# Antibody variants against a methylmalonyl-CoA mutase

Target, methylmalonyl-CoA mutase from Veillonellaceae (possibly a single domain): MALDPKTKETVREEALRLSKEFAELDGRRPRVLLIEMENDLESDREERKLSANALADSGWDVDVSPSQQPEDAAKGAADNDVHFVFYTTTGDARGKNAVALSRALALYGRDDILIAVHQVPPEEKESLFRYGILCAFPKDYDYLQASLTMLRILIAREKQEMEEDDAY

Starting antibody Fv, heavy and light variable domains: VH: EVQLVQSGAEVKKPGSSVKVSCKASGGSLLYYLISWVRQAPGQGLEWMGAISPFQGLINYAQKFQGRVTITADESTSTAYMELSSLRSEDTAVYYCARRLLWKRVLEYWGQGTLVTVSS VL: NFMLTQPHSVSESPGKTVTISCTRSSGNIRDYGVQWYQQRPGSAPTTVIYEDNKRPSGVPDRFSGSIDSSSNSASLTISGLKTEDEADYYCQSLSSDGSAHVFGGGTKLTVL

Predicted starting complex, target first:
Amino acid sequence: MALDPKTKETVREEALRLSKEFAELDGRRPRVLLIEMENDLESDREERKLSANALADSGWDVDVSPSQQPEDAAKGAADNDVHFVFYTTTGDARGKNAVALSRALALYGRDDILIAVHQVPPEEKESLFRYGILCAFPKDYDYLQASLTMLRILIAREKQEMEEDDAY
Amino acid sequence: EVQLVQSGAEVKKPGSSVKVSCKASGGSLLYYLISWVRQAPGQGLEWMGAISPFQGLINYAQKFQGRVTITADESTSTAYMELSSLRSEDTAVYYCARRLLWKRVLEYWGQGTLVTVSS
Amino acid sequence: NFMLTQPHSVSESPGKTVTISCTRSSGNIRDYGVQWYQQRPGSAPTTVIYEDNKRPSGVPDRFSGSIDSSSNSASLTISGLKTEDEADYYCQSLSSDGSAHVFGGGTKLTVL
């Protein structure tokens, strides 16, 4: 769903504000790894560029990985100590690759790294959520809105962890 | 302290329905998975289903599919479980429990709601 | 569908060590995460182990969890048993498709 220009500007400004807030809470800027997999469609390359631009414009430190296997992507996410992995593809291996990524992160002891998948058909969302994918964004979901959603999650997690530490 | 407060005990006739509420103190249910678990007298724990408001996901245990409805009201921070076509074997304590979506354990339990189904 | 099988009861003397098993009938138990809950009479369950071997804050380190892939089982081990450890203990894991939580039948621990 495309946002009108005024709404896009408002979303971008709020995301930038949340990015700054997150950096104050966490001690560093929010960091995302944009990935592609070997069996993804080449026709998705422009969407990955658009996602990278939107995330950078809304306050993320953006890393882009080369086309690779899910296990290599998990290693890259762990090595770069990212907060999120962002995977956008219209390819039919989307679910299998995302699940494999989730499992690989757990094997590295890094299931704290969150996963967002974009271009997800509605019928695939439940399967992704069952296997540890936190966010499943539908086709044409605005990348700035996705950024804002992801930042809200990171901030909520920081605040909940602070509250739980104080309770104990 | 994070608490889940459930509605009071109920006595129901066979064939009727019960709706149990579970209110979170001090916050939104948005980023939680809310599960419902029951325990018949002298028996073990039995998972009934769960709701994730953020993900828009509702899962039911196969045993209860068609009889259970789980909902959440974000404005009141309250989750609900409704069980229909009650039978005497549905007599149990019904618990709600919540976990954050980025965690994989049920961390906080409500106090439980006794539902007694008798003629 | 699968089952988590626990012994019905175990007993041991104060100061000793007890192990409660939880065997998964199908699917690799290591793949789904195992939680352990303690339930005292009249109370809601509380978590003593999550994700196989992790302890929530406030749970004594005499509680430990482990996985044995060869027997497809999880274990809760309680060392230095105290009378307050007397409770029902439930293991829990996910169904093979991840959509459902499954509890073991529960184990009554008696501390003599």
């Amino acid at each position: 769903m495309a946002l009108d220009p005024k709404t896009k500007e408002t979303v971008r400004e709020e995301a930038l504000r949340l990015s700054k807030e997150f950096a104050e809470l966490d001690g560093r800027r929010p960091r995302v790894l944009l990935i592609e997999m070997e069996n993804d469609l080449e026709s998705d390359r422009e969407e990955r560029k658009l996602s990278a631009n939107a995330l950078a414009d809304s306050g993320w430190d953006v890393d882009v990985s080369p086309s690779q296997q899910p296990e290599d992507a998990a290693k890259g996410a762990a090595d770069n100590d990212v907060h999120f992995v962002f995977y956008t593809t219209t390819g039919d291996a989307r679910g299998k690759n995302a699940v494999a990524l989730s499992r690989a992160l757990a094997l590295y002891g890094r299931d704290d790294i969150l996963i967002a998948v974009h271009q997800v058909p509605p019928e695939e969302k439940e399967s992704l959520f069952r296997y540890g994918i936190l966010c499943a964004f539908p086709k044409d979901y605005d990348y700035l809105q996705a950024s804002l959603t992801m930042l809200r999650i990171l901030i909520a997690r920081e605040k909940q962890e602070m509250e739980e530490d104080d309770a104990y | 302290e994070v608490q889940l407060v459930q509605s009071g005990a109920e006595v129901k006739k066979p064939g009727s329905s019960v709706k149990v509420s579970c209110k979170a103190s001090g916050g939104s249910l948005l980023y939680y998975l809310i599960s419902w678990v029951r325990q018949a007298p002298g028996q073990g724990l039995e998972w009934m289903g769960a709701i994730s408001p953020f993900q828009g996901l509702i899962n039911y245990a196969q045993k209860f599919q068609g009889r259970v409805t789980i909902t959440a009201d974000e404005s009141t921070s309250t989750a609900y479980m409704e069980l229909s076509s009650l039978r005497s074997e549905d007599t149990a304590v019904y618990y709600c429990a919540r976990r954050l979506l980025w965690k994989r354990v049920l961390e906080y339990w409500g106090q439980g709601t006794l539902v007694t189904v008798s003629s | 569908n699968f089952m988590l099988t626990q012994p019905h009861s175990v007993s041991e003397s104060p100061g000793k060590t007890v192990t409660i098993s939880c065997t998964r009938s199908s699917g690799n138990i290591r793949d789904y995460g195992v939680q352990w809950y303690q339930q005292r009479p009249g109370s809601a369950p509380t978590t003593v182990i999550y994700e196989d071997n992790k302890r929530p804050s406030g749970v004594p380190d005499r509680f430990s969890g482990s996985i044995d892939s060869s027997s497809n089982s999880a274990s809760l081990t309680i060392s230095g048993l105290k009378t307050e450890d007397e409770a029902d203990y439930y293991c829990q894991s996910l169904s093979s498709d991840g959509s459902a939580h499954v509890f073991g039948g529960g184990t009554k621990l008696t501390v003599l």

The site is largely helical. Heavy Y31, F54 and W102 cover a hydrophobic patch around target I153, with heavy L101 resting on target L134. Heavy K103 forms a salt bridge with target E164, while the light chain makes only sparse contact.

Residues are numbered sequentially along each chain, not by an antibody scheme. All structures and binding outcomes here are computed predictions, not measurements. Each variant is built on, and compared with, the best design so far, called the working design.

## Heavy F54→Y

What does adding a hydroxyl to this CDR-H2 ring do?

Prediction: The variant scores below the working design. Heavy F54 lies against target C135, T149 and I153. Tyrosine keeps the last two but loses C135, perhaps because its polar tip fits this mostly nonpolar spot less well.

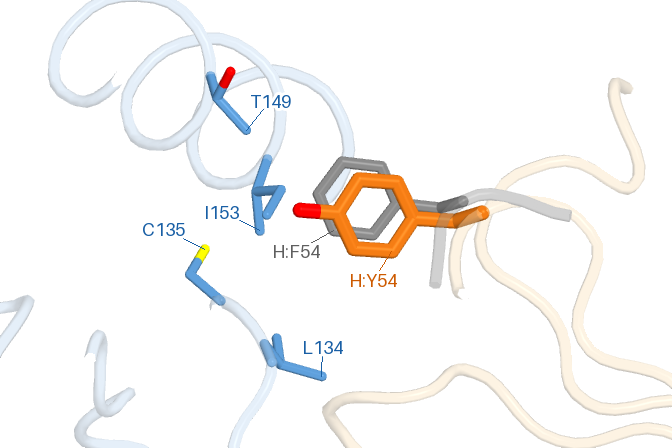
Heavy F54→Y, with the old side chain gray, the new one orange, and target L134, C135, T149 and I153 blue. Throughout, dashed lines are the polar contacts of just the one model drawn; the text counts only contacts that most of the models share.

## Heavy Q55→E

How does an acid compare with an amide at this CDR-H2 position?

Prediction: Predicted affinity falls sharply. Heavy Q55 rests on target F129, but with glutamate the antibody cannot be placed reliably. A charge beside that aromatic ring may be costly to shield from water, though there are no new contacts to confirm this.

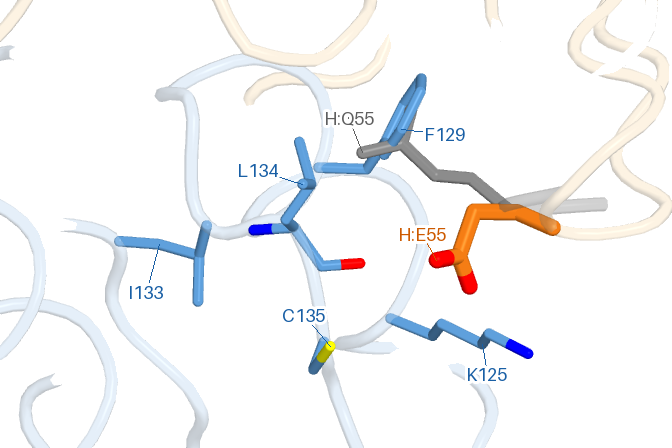
Heavy Q55→E with target K125, F129, I133, L134 and C135.

## Heavy F54→I

What if the CDR-H2 ring becomes a branched aliphatic side chain?

Prediction: This is a far poorer predicted binder. Where phenylalanine covers target C135, T149 and I153, isoleucine yields no dependable binding arrangement. Hydrophobicity alone seems insufficient, so the ring's reach and flat shape probably matter.

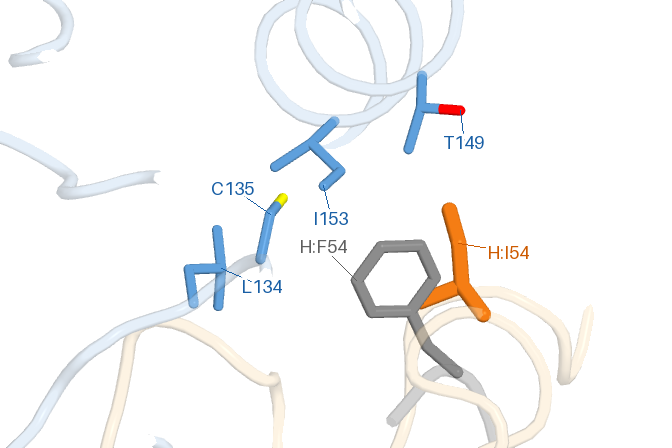
Heavy F54→I with target L134, C135, T149 and I153.

## Light D97→W

How does a large aromatic residue fare in CDR-L3?

Prediction: It scores far below the working design. Light D97 only grazes target R130, and tryptophan instead brushes target V99 and Y131. The replacement appears to give up a negative charge near arginine without finding a snug place for its ring.

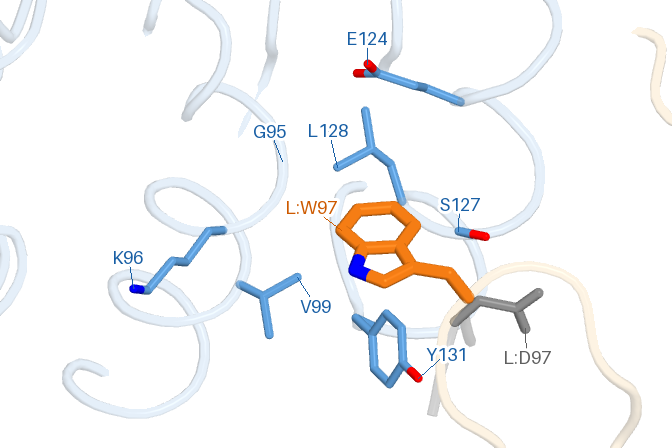
Light D97→W near target V99, S127, L128 and Y131, with the old binder overlaid on the new pose.

## Heavy L101→F / light S96→I / light D97→S

What follows from enlarging a CDR-H3 side chain while making CDR-L3 less polar?

Prediction: The fall in predicted affinity is large. Beforehand, heavy L101 sits on target L134, and light S96 and D97 skim target Y131 and R130, respectively. The variant's placement is too uncertain to read contacts from, and no single replacement can be blamed.

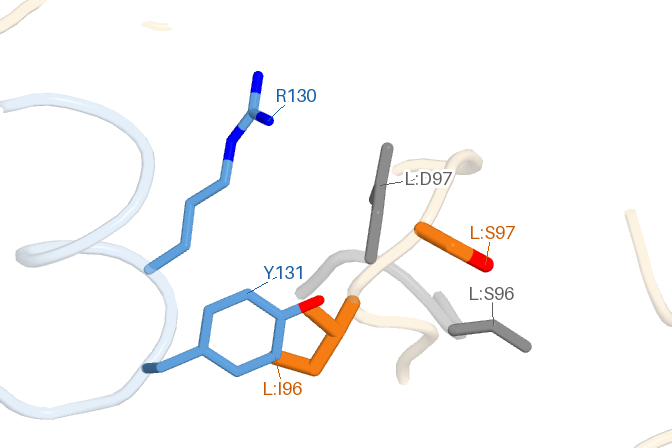
Light S96→I / D97→S near target R130 and Y131, with the variant overlaid on the earlier design's pose.

## Light G98→T

What happens when a CDR-L3 glycine acquires a small polar side chain?

Prediction: Predicted affinity rises. Glycine hardly reaches target R130, whereas threonine makes two kinds of hydrogen bond to that residue's backbone, through its own backbone and through its hydroxyl. Its branched side chain may also steady the loop. Light T98 joins the working design, in which light D97 now forms a salt bridge with target R130.

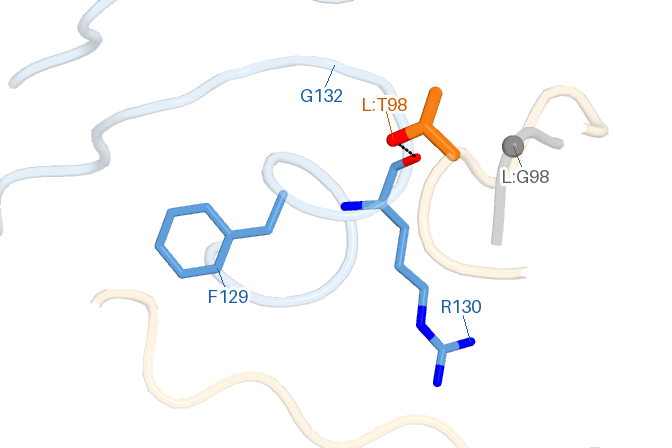
Light G98→T near target F129, R130 and G132, with the old binder overlaid on the new pose.

## Light D97→A

What is the effect of trimming the adjacent aspartate to alanine?

Prediction: The variant is a poorer predicted binder. Light D97 both leans on target R130 and pairs with its charge; alanine offers only a backbone hydrogen bond. Light S99 gains a hydrogen bond to the same arginine, but these neutral contacts apparently cannot make up for the salt bridge.

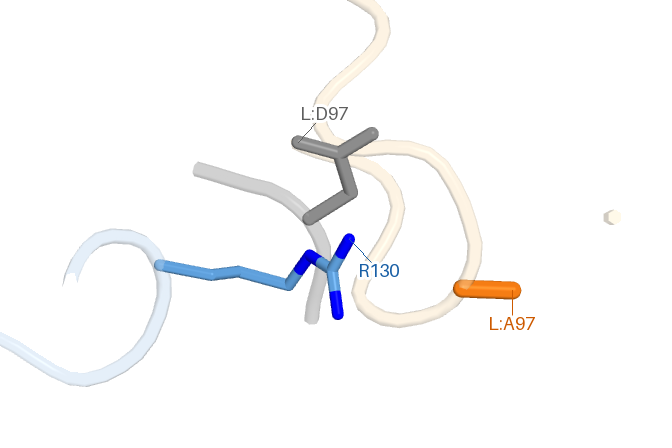
Light D97→A beside target R130, with the old binder overlaid on the new pose.

## Light D97→Y

How does tyrosine do at the same position?

Prediction: Predicted affinity falls steeply. Tyrosine hydrogen-bonds to target R103 and lies against target Y131, but the packing and salt bridge with target R130 disappear. As with alanine, the new contacts seem worth less than the charge pair.

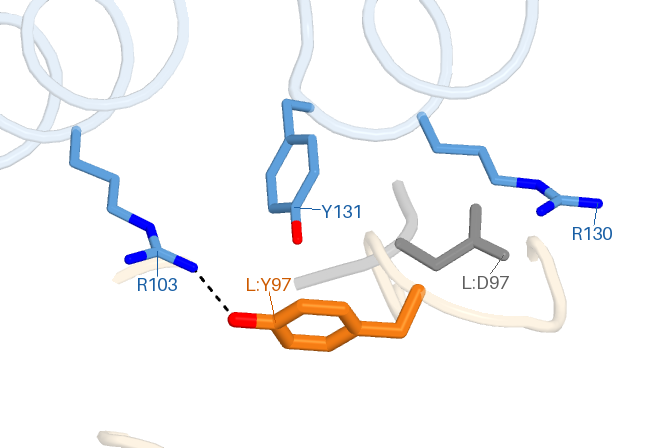
Light D97→Y with target R103, R130 and Y131.

## Light D31→I

What if a CDR-L1 aspartate becomes hydrophobic?

Prediction: The result is a better predicted binder. Light D31 makes only glancing contact with target R103 and L107, while isoleucine settles against L107. A nonpolar side chain plausibly suits this helical leucine better than a carboxylate, which prefers water. Light I31 is carried forward.

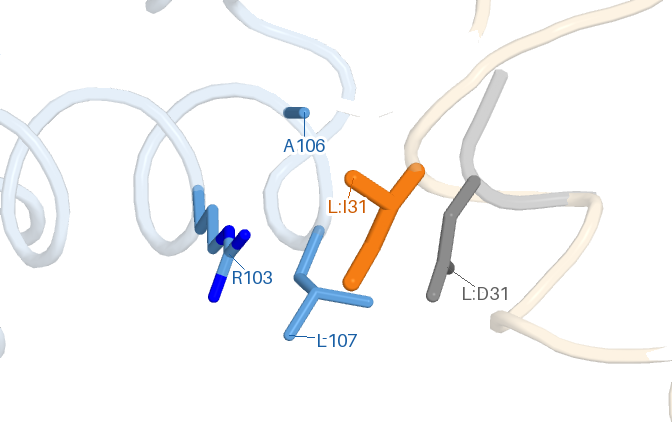
Light D31→I with target R103, A106 and L107.

## Light S57→L

How does leucine compare with serine in CDR-L2?

Prediction: The two designs score about level. Serine touches target Y168 and hydrogen-bonds to it; leucine keeps the packing but loses the bond. Extra nonpolar surface may offset that loss. The working design retains serine.

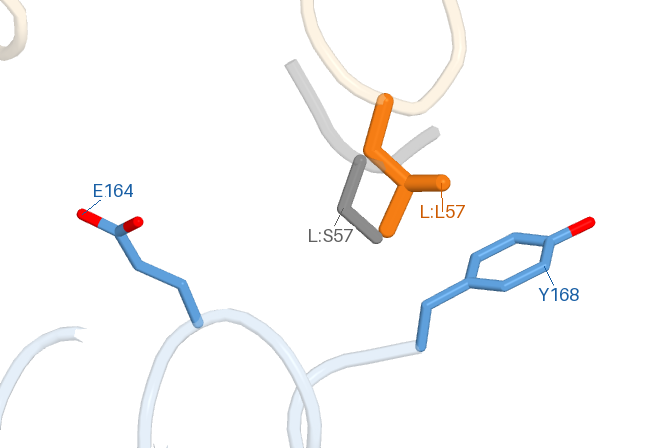
Light S57→L with target E164 and Y168.

## Heavy F54→G / heavy N59→Y / light S96→M

What comes of removing one CDR-H2 ring, adding another and lengthening a CDR-L3 side chain?

Prediction: The variant scores far below the working design. Glycine gives up heavy F54's hold on target C135, T149 and I153. Heavy Y59 lies against target F129 and R130 but lacks asparagine's hydrogen bond to R130. Light M96 rests on target Y131, which serine only skims, and the antibody shifts, with heavy L57 meeting target F129. The earlier variants make the missing phenylalanine a likely contributor, but its effect is not isolated here.

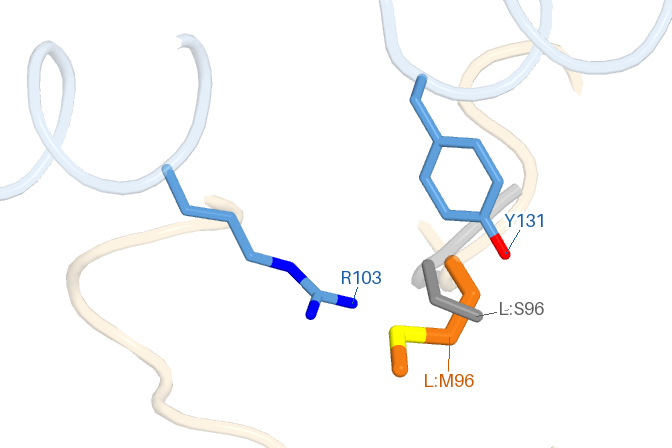
Light S96→M with target R103 and Y131.

## Heavy L101→V / light Y32→L / light D97→N

How do smaller side chains in CDR-H3 and CDR-L1 combine with an amide in CDR-L3?

Prediction: Together they give a much poorer predicted binder. Heavy V101 still meets target L134, while light L32 loses tyrosine's faint contact with target R103. Light N97 stays against target R130 but cannot form the salt bridge. Heavy N59 also lets go of that arginine, and the light T98 hydroxyl loses its bond to the arginine's backbone. This loosened network may explain the result, though the replacements cannot be judged separately.

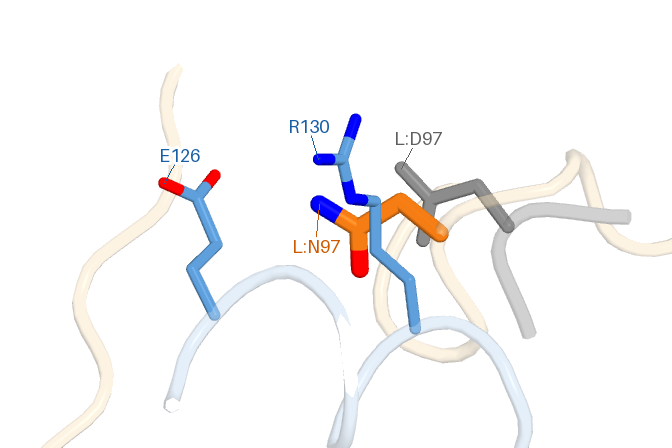
Light D97→N with target E126 and R130.

## Heavy R104→K / E107→Q / Y108→R

What does a more positively charged CDR-H3 do?

Prediction: This variant scores above the working design. Heavy K104 preserves the salt bridge that arginine makes with target D111. Heavy Q107 removes a negative charge close to target E164, nestles against E164 and Y168, and hydrogen-bonds to the latter. Heavy Y108 has no consistent contact, but arginine there pairs with target E164, bonds to the backbone of target E163 and rests on target A167.

Nearby contacts rearrange. Target E164 gains a salt bridge with heavy R98, plus packing and a hydrogen bond with heavy Y32, while losing its bridge to heavy K103. Light S57 no longer leans on target Y168. Better charge matching is a plausible explanation, but credit belongs to the set, and all three replacements are kept.

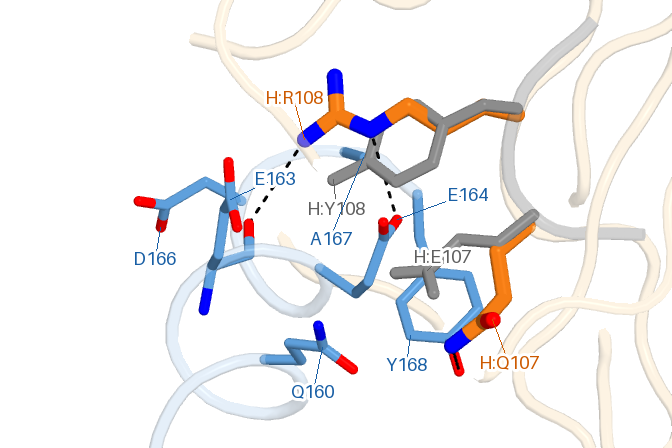
Heavy E107→Q / Y108→R with target E163, E164, A167 and Y168.

## Heavy N59→E

What if this CDR-H2 amide becomes a longer, acidic side chain?

Prediction: Predicted affinity is essentially unchanged. Asparagine's packing and hydrogen bond with target R130 give way to a salt bridge, and light T47 picks up contact with target Y168. Since light D97 already pairs with that arginine, a second acid may add little. Heavy N59 stays.

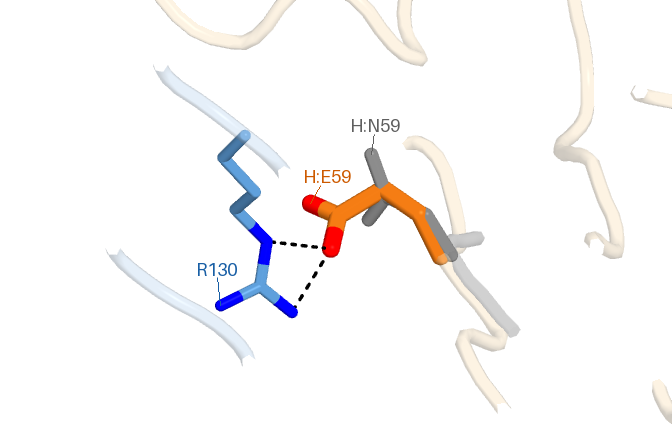
Heavy N59→E beside target R130.

## What the predictions favor

The best design overall combines light D31→I / G98→T with heavy R104→K / E107→Q / Y108→R. It is a far better predicted binder than the start, and its interface is modelled with confidence.

Its sequence: VH: EVQLVQSGAEVKKPGSSVKVSCKASGGSLLYYLISWVRQAPGQGLEWMGAISPFQGLINYAQKFQGRVTITADESTSTAYMELSSLRSEDTAVYYCARRLLWKKVLQRWGQGTLVTVSS VL: NFMLTQPHSVSESPGKTVTISCTRSSGNIRIYGVQWYQQRPGSAPTTVIYEDNKRPSGVPDRFSGSIDSSSNSASLTISGLKTEDEADYYCQSLSSDTSAHVFGGGTKLTVL

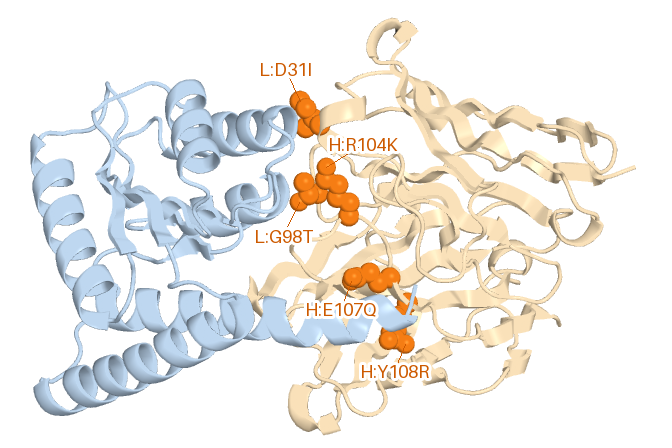
The whole final complex, with the target pale blue, the binder pale orange and side chains that differ from the start as orange spheres.

On the hydrophobic patch, the predictions favor phenylalanine at heavy 54, against target C135, T149 and I153. Beside it they prefer neutral glutamine at heavy 55, which in the final model bonds to the backbone of target I133 and L134. Heavy Y31, L101 and W102 extend the packing, though none is varied alone. At light 31, a nonpolar side chain suits target L107.

Around target R130, they favor aspartate at light 97 for its charge and threonine at light 98 for its hydrogen bonds, while heavy 59 accepts asparagine or glutamate. Around target E164, the favored combination has a neutral amide at heavy 107 and arginine at heavy 108, with a positive residue at heavy 104 facing target D111.

The predictions argue against replacing heavy F54, putting an acid at heavy 55, keeping negative charge beside target E164, or trading the light D97 salt bridge for neutral contacts or aromatic bulk.